Mutating a nanobody against Shewanella competence protein ComFB

Target, ComFB: MQLEIRNYYEVLLMELLSDEGLLDELPEDYLADLCCVTLNQLPVRYIRHLVDTYFFEDYSELSEMRTEIQTALEKSRAFLKANLHKTNS

Starting nanobody (numbered sequentially, not by an antibody scheme): EVQLVESGGGVVQPGGSLRLSCAASGFPLFGFSMYWYRQAAGIERELIASISLFGKLNYVDSVKGRFTISRDNSENTMYLQMNSLRAEDTGLYYCAKPDYEGFTLKRPDERIGYWGQGTLVTVSS

Backbone model:
């Protein structure tokens, strides 16, 4: 039995990293840390079968989610950049 | 069930225009990145245009300035406006959707999971 349940913020993050060119610029271990720090700032939004009529009848929800993940990624990048200056201790 | 149906292909003279449609069902088109590919005889499908989940448009150099991708969320349909067509634009045109099974660091265009059947564009005098 296979359940098709997704956290939509993971989909948004994969797309955002591609759009920003970060998949090509950053090492895989750094990307993994970036993803964890980013996703841990976000609520969960589970969807089933990638088709959820309530989700897609309201453009404002998707717009809010896009803004949330862009902000979270920006904060995560700043955090990890500062961490490289400080946290090898 | 995810389905993609292309339409709008036909025969056109060089310099002409065509508008292709990709009608999507089983998922909301505006919630995902979408792609146009083309395949000329004897070669592999090539990515020519995309619209990302965040609205970013990308085009390969050979079509930039001539082709425009857009979408209509109320019709759940993506479009490719093709202007200034050339003989080398002849081919079978596909729309495509990535598969998001699992979390992966691959680009969406490297994990295409769904294709339409294609619509034929022939540019000839």
């Amino acid at each position: 039995m296979q359940l098709e349940i997704r956290n939509y913020y993971e989909v948004l993050l994969m797309e955002l990293l591609s759009d920003e060119g970060l998949l090509d610029e950053l090492p895989e271990d750094y990307l993994a840390d970036l993803c964890c720090v980013t996703l841990n700032q976000l609520p969960v939004r589970y969807i089933r079968h990638l088709v959820d009529t309530y989700f897609f009848e309201d453009y404002s929800e998707l717009s809010e989610m896009r803004t949330e993940i862009q902000t979270a990624l920006e904060k995560s990048r700043a955090f990890l950049k500062a961490n490289l200056h400080k946290t090898n201790s | 069930e995810v389905q993609l149906v292309e339409s709008g292909g036909g025969v056109v003279q060089p310099g002409g225009s065509l508008r292709l449609s990709c009608a999507a069902s089983g998922f909301p088109l505006f919630g995902f990145s979408m792609y146009w590919y083309r395949q000329a005889a004897g070669i592999e499908r090539e990515l020519i245009a995309s619209i990302s989940l965040f609205g970013k448009l990308n085009y390969v150099d050979s079509v930039k300035g001539r082709f425009t991708i857009s979408r209509d969320n109320s019709e759940n349909t993506m479009y490719l406006q093709m202007n200034s067509l050339r003989a080398e634009d002849t081919g079978l045109y596909y729309c495509a959707k990535p598969d998001y099974e699992g979390f992966t660091l691959k680009r969406p265009d490297e994990r295409i999971g769904y294709w339409g059947q294609g619509t034929l564009v022939t540019v000839s005098s």

All structures and effects on binding described here are computed predictions, not measurements.

1. Q: What do F27W, F32Y and L105M do to the starting nanobody?
A: They are predicted to destabilize the complex. In CDR1, Phe27 and Phe32 only graze target Leu50 and Tyr8, while Leu105 in CDR3 rests on target Leu31. The variant cannot be placed reliably, so the cause is unclear. The starting design remains the running best.

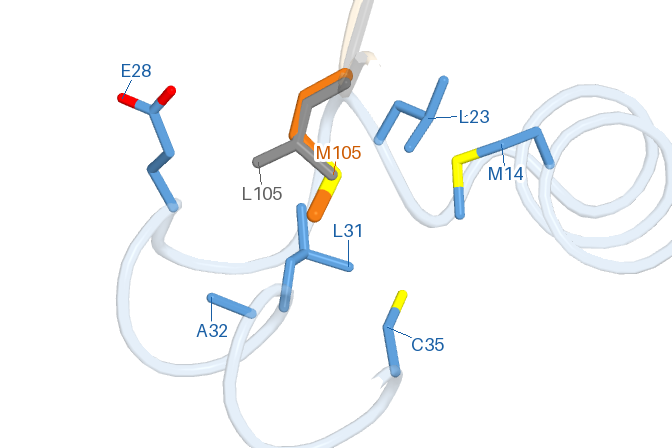
L105M near target Leu23 and Leu31, with the old side chain gray, the new one orange and target residues blue. Here and below, any dashes link polar atoms that lie close in one sampled model; a bond that most other predictions lack is treated as absent in the text.

2. Q: How do G26L, E101Q and F103L fare?
A: They are predicted to be harmless but no help, and are dropped. Binder Leu26 gains contact with target Leu50, and binder Leu103 keeps target Glu10 and Met14 while trading Cys35 for Leu39. Neutralizing binder Glu101 removes a salt bridge to target Arg6 but also a like charge near target Glu4, effects that may cancel.

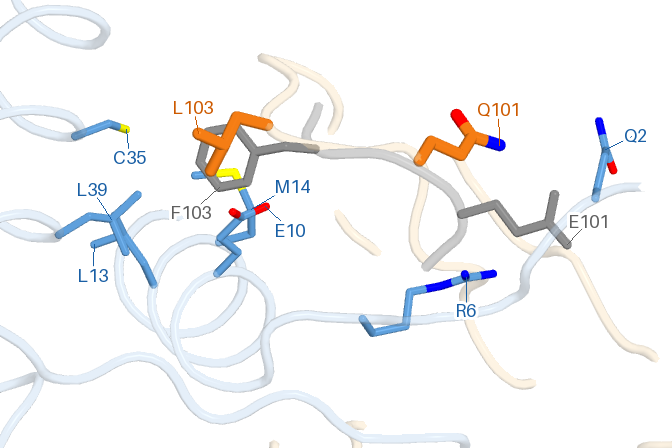
F103L and E101Q near target Arg6, Glu10 and Met14.

3. Q: What follows from G31W, L53E and F103K?
A: The modelled interaction gets much weaker, with no dependable pose. In the running best, Leu53 of CDR2 lies against target Leu12 and Glu15, where a glutamate could be repelled. Tryptophan might also crowd binder Gly31's backbone hydrogen bond to target Tyr8.

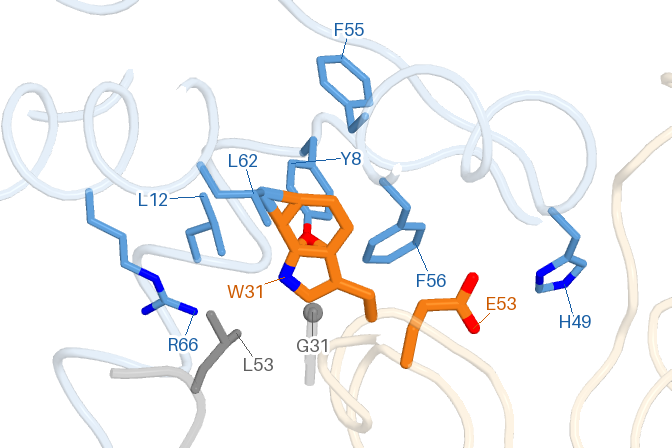
G31W and L53E near target Tyr8, Leu12 and Arg66.

4. Q: What about F27M, L53Y and P108N?
A: This is a far poorer predicted binder, and its placement is uncertain. Tyrosine may be too bulky for binder Leu53's site beside target Leu12, though replacing binder Pro108, which rests on target Glu15, could also matter.

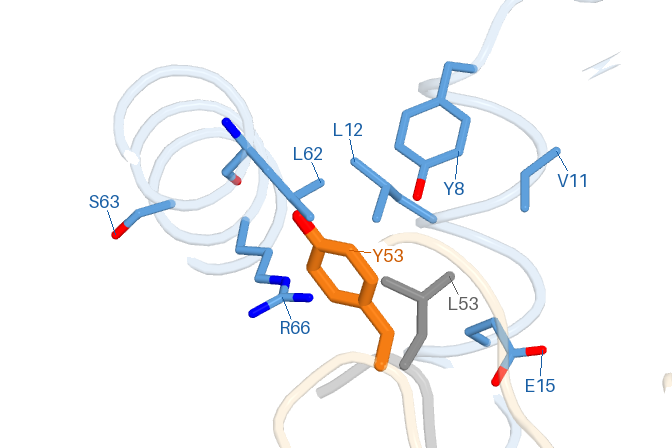
L53Y, laid onto the earlier pose, near target Leu12 and Glu15.

5. Q: How does the complex respond to G31R, F54L and T104D?
A: The modelled interaction weakens. Binder Arg31 adds contact with target Thr53 and Phe56, and binder Asp104 stays peripheral. Shrinking binder Phe54 to leucine gives up target Leu12, Ile69 and Gln70, suggesting that the broad ring covers this surface better.

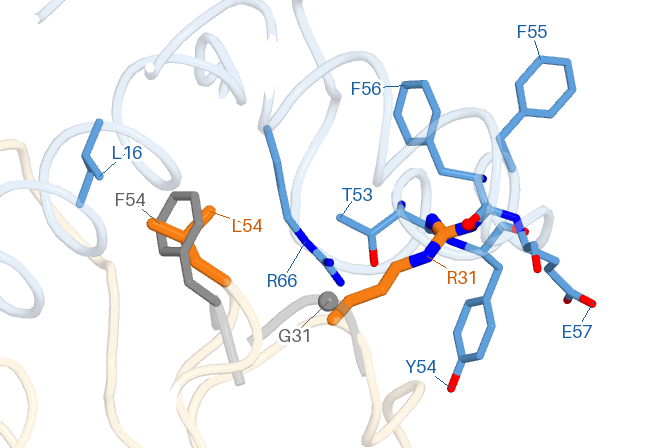
F54L and G31R near target Leu16, Phe56 and Arg66.

6. Q: What happens with L53F, F54T and R111G?
A: They are predicted to be very harmful, leaving no trustworthy pose. Threonine probably cannot replace binder Phe54's ring against target Leu12 and Leu16, and phenylalanine may crowd the neighbouring position. Glycine also removes the binder Arg111 side chain that lies on target Met14.

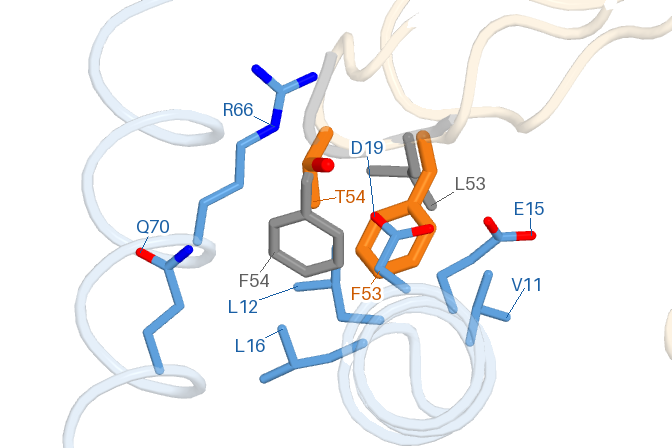
F54T and L53F, laid onto the earlier pose, near target Leu12 and Leu16.

7. Q: What is the effect of F27R, P98Y and Y100W?
A: They are predicted to stabilize the complex, and this variant becomes the running best. In CDR3, Tyr98 packs against and hydrogen-bonds to target Glu15, where proline had no steady contact. Binder Trp100 lies across target Arg6, Glu10, Val11 and Met14, and binder Arg27 meets target His49, despite sitting near the like charge of Arg6. The pose shifts, and the new packing plausibly outweighs lost backbone hydrogen bonds to target Tyr8 and Arg66.

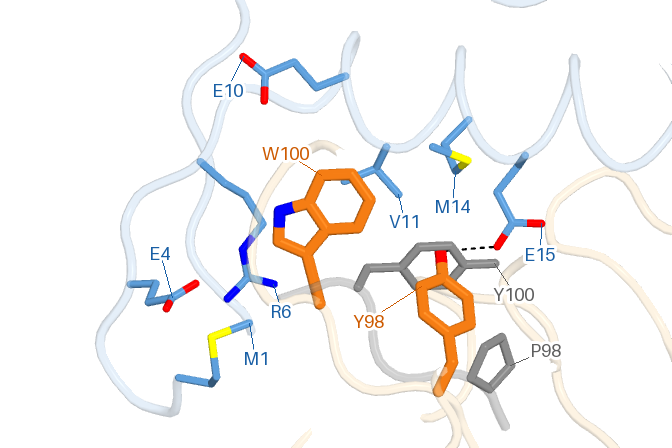
Y100W and P98Y near target Val11, Met14 and Glu15.

8. Q: What do G26F, G31A and L53I do?
A: Predicted binding is about the same, so the running best stands. In a shifted pose, binder Ala31 regains the backbone hydrogen bond to target Tyr8 and touches Leu62. Binder Ile53 loses target Leu62 and moves its backbone hydrogen bond from Glu15 to Arg66, while binder Phe26 hardly engages. Gains and losses appear to balance.

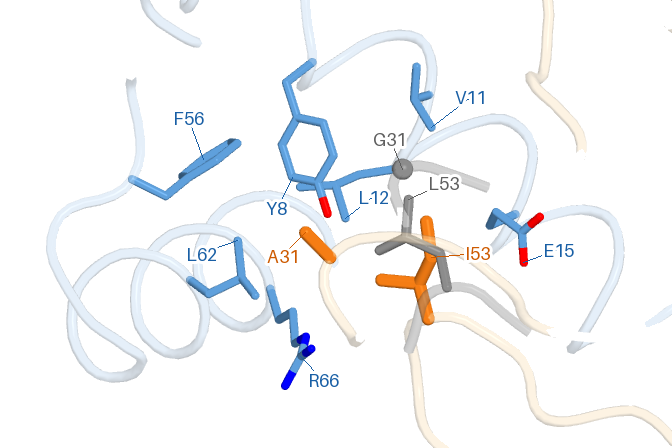
L53I and G31A near target Tyr8, Leu12 and Leu62.

9. Q: How do G31A, L53R and W100Y turn out?
A: They are predicted to destabilize the complex greatly, and no reliable pose emerges. Binder Ala31 and Tyr100 have each been accommodated before, so suspicion falls on Arg53, a long, charged side chain where leucine nestled against target Leu12 and Leu62.

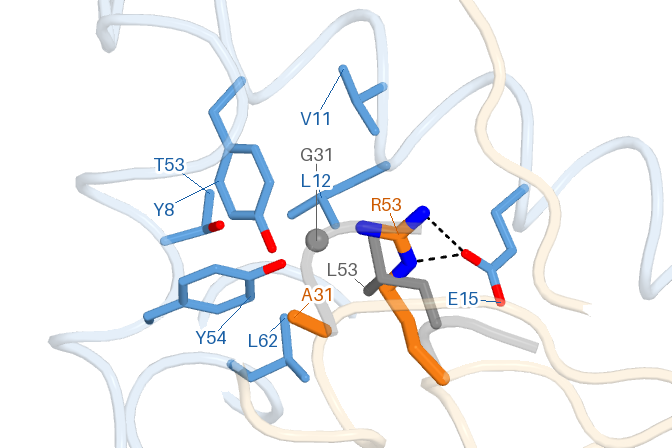
L53R and G31A near target Tyr8, Leu12 and Leu62.

10. Q: What comes of G31A, S33G and L53I?
A: The modelled interaction gets stronger, and all three are carried forward. Binder Gly33 gives up serine's hydrogen bonds to target Glu15. As the pose shifts, binder Ser52 settles against that glutamate and binder Asp99 forms a salt bridge with target Arg6. Comparison with trial 8 suggests that glycine makes useful room, although that trial also carried G26F.

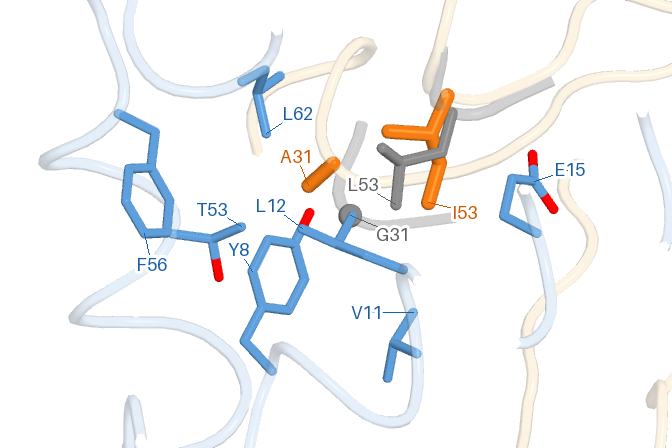
L53I and G31A near target Tyr8, Leu12 and Glu15.

11. Q: What about G26F, D109N and R111K?
A: The result is a poorer predicted binder. Binder Phe26 only brushes target Val51, and binder positions 109 and 111 have no steady contact before or after. Binder Tyr98 loses its hydrogen bond to target Glu15, perhaps through a change in CDR3's shape.

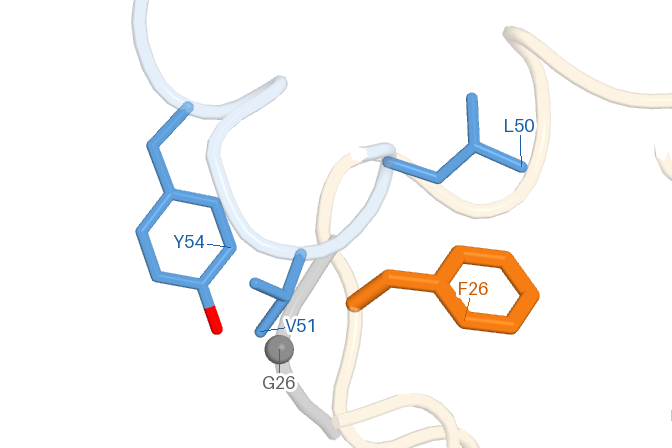
G26F near target Val51 and Tyr54, with the old binder laid onto the new pose.

12. Q: How do G26F, L57I and I112N fare?
A: They give a better predicted binder, which becomes the running best. None of the new side chains steadily touches the target. Binder Ile53 gains packing against target Leu62, but the contacts do not otherwise explain the improvement.

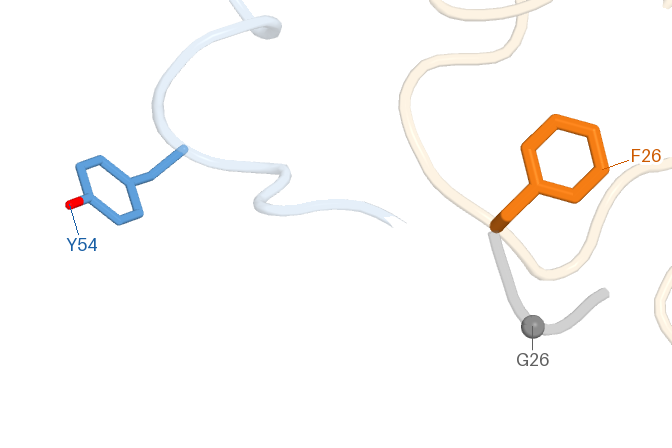
G26F near target Tyr54.

13. Q: What happens with F30E, F54M and K56Q?
A: They are predicted to be harmful. Binder Phe30 sits among target Phe56, Tyr59 and Leu62, and glutamate loses the aromatic partners, probably being too polar for this patch. Binder Gln56 lacks lysine's hydrogen bond to the backbone of target Asp19. Binder Met54 keeps the ring's contacts and reaches further, but the pose shifts and binder Ile53 leaves target Leu12 and Leu62.

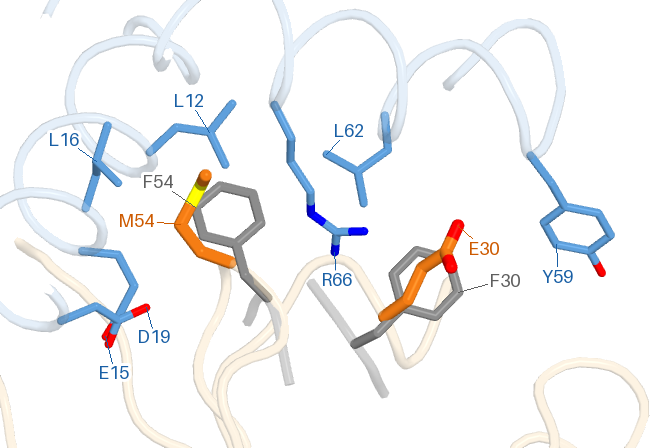
F54M and F30E near target Leu16, Tyr59 and Leu62.

14. Q: What is the effect of R27L, W100Y and Y114E?
A: The modelled interaction becomes far weaker, with no settled pose. Binder Trp100 now spans target Val11, Met14, Glu15, Ser18 and Leu23, which a smaller ring may cover less well. Replacing binder Arg27, beside target Thr53, or binder Tyr114, which has no steady target contact, could also contribute.

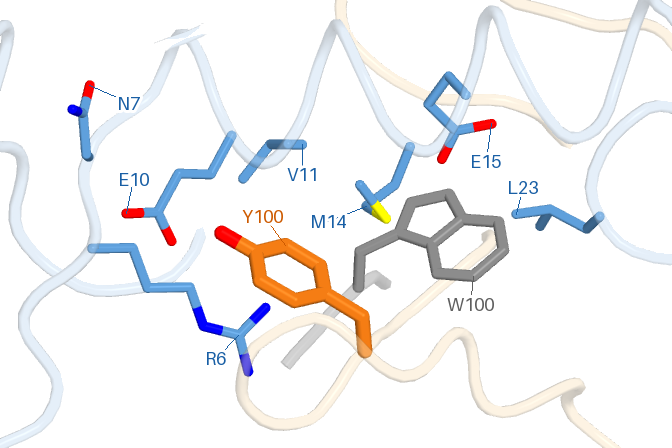
W100Y near target Val11, Met14 and Leu23.

15. Q: What follows from P28S, G33T and D99P?
A: The complex is predicted to be strongly destabilized. Binder Pro99 cannot keep the salt bridge to target Arg6, and binder Ser28 loses target Thr53. Binder Thr33 hydrogen-bonds to target Glu15, but the pose shifts and binder Ser52 and Ile53 lose interactions with that glutamate. This fits the idea that space at position 33 is worth more than a hydrogen bond.

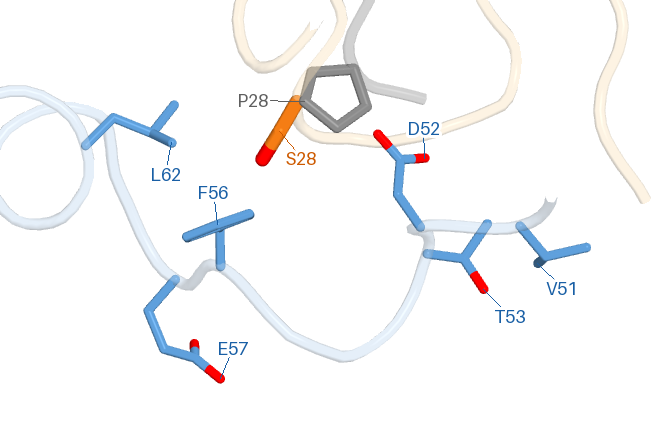
P28S near target Thr53 and Phe56.

16. Q: How do K56Y, W100I and F103M turn out?
A: They make a much poorer predicted binder. Binder Ile100 retains target Arg6 and Val11 but loses Met14, Glu15, Ser18 and Leu23, as might be expected without the wide indole ring and its hydrogen-bond donor. Binder Tyr98 also lets go of target Glu15, and binder Tyr56 lacks the hydrogen bond to target Asp19. Binder Met103 preserves phenylalanine's contacts and seems less to blame.

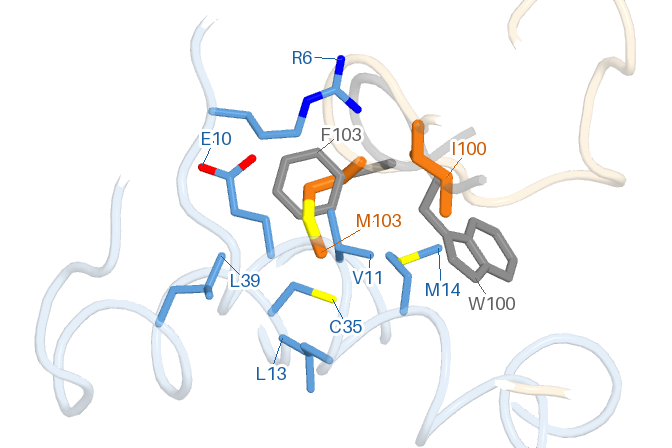
W100I and F103M near target Val11, Met14 and Leu39.

17. Q: What do F32H, S52N and F103K do?
A: They are predicted to be very harmful, and the variant's position is uncertain. Binder Ser52 fits against target Glu15 and hydrogen-bonds to Asp19, where asparagine may be too large. The other mutations put polar groups where binder Phe32 meets target Val51 and binder Phe103 meets target Met14 and Leu39.

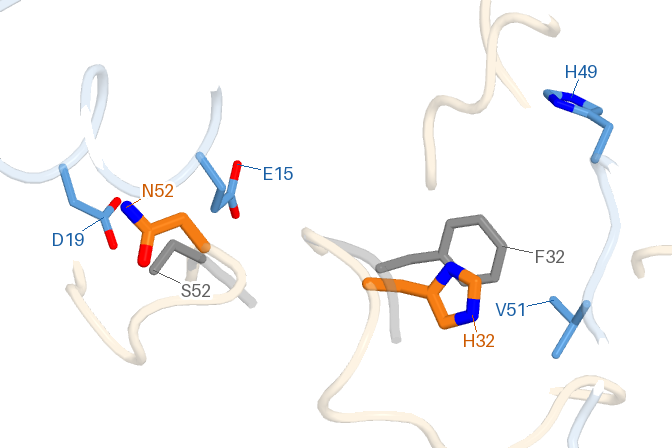
S52N and F32H, laid onto the earlier pose, near target Glu15, Asp19 and Val51.

The best design overall comes from trial 12 and is a far better predicted binder than the start, with a confidently modelled interface. It carries G26F, F27R, G31A, S33G, L53I, L57I, P98Y, Y100W and I112N.

Final nanobody: EVQLVESGGGVVQPGGSLRLSCAASFRPLFAFGMYWYRQAAGIERELIASISIFGKINYVDSVKGRFTISRDNSENTMYLQMNSLRAEDTGLYYCAKYDWEGFTLKRPDERNGYWGQGTLVTVSS

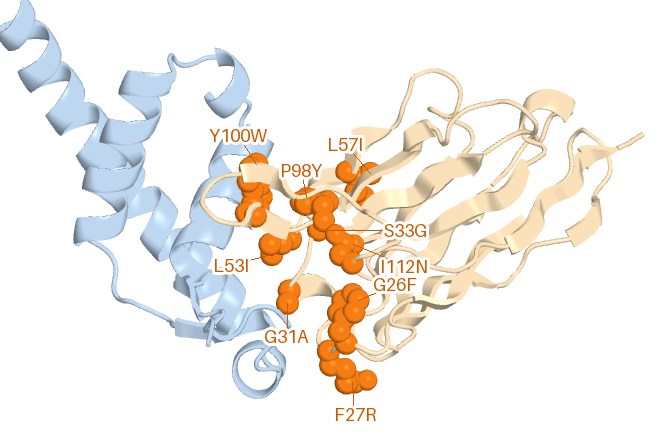
The final complex, with the target pale blue, the binder pale orange and side chains that differ from the start as orange spheres.

The predictions favor a binder that covers ComFB's helices with nonpolar side chains and offers partners to nearby charges, although each position's role is inferred from mutations made in groups. In CDR3, they favor broad Trp100 over target Val11 and Met14, and a hydrophobic residue at 103 against target Met14 and Leu39. In CDR2, they favor aliphatic Ile53 or Leu53 against target Leu12, with Phe54 reaching target Leu16. In CDR1, Pro28 and Phe30 cover the patch around target Phe56. The favored polar pairs are binder Tyr98 and Trp100 with target Glu15, binder Asp99 with target Arg6, and binder Ser52 and Lys56 with target Asp19.

The predictions also favor keeping binder positions 31, 33 and 52 small, and avoiding charged or aromatic residues at 53, charges at 30 and 103, and smaller side chains at 54 and 100.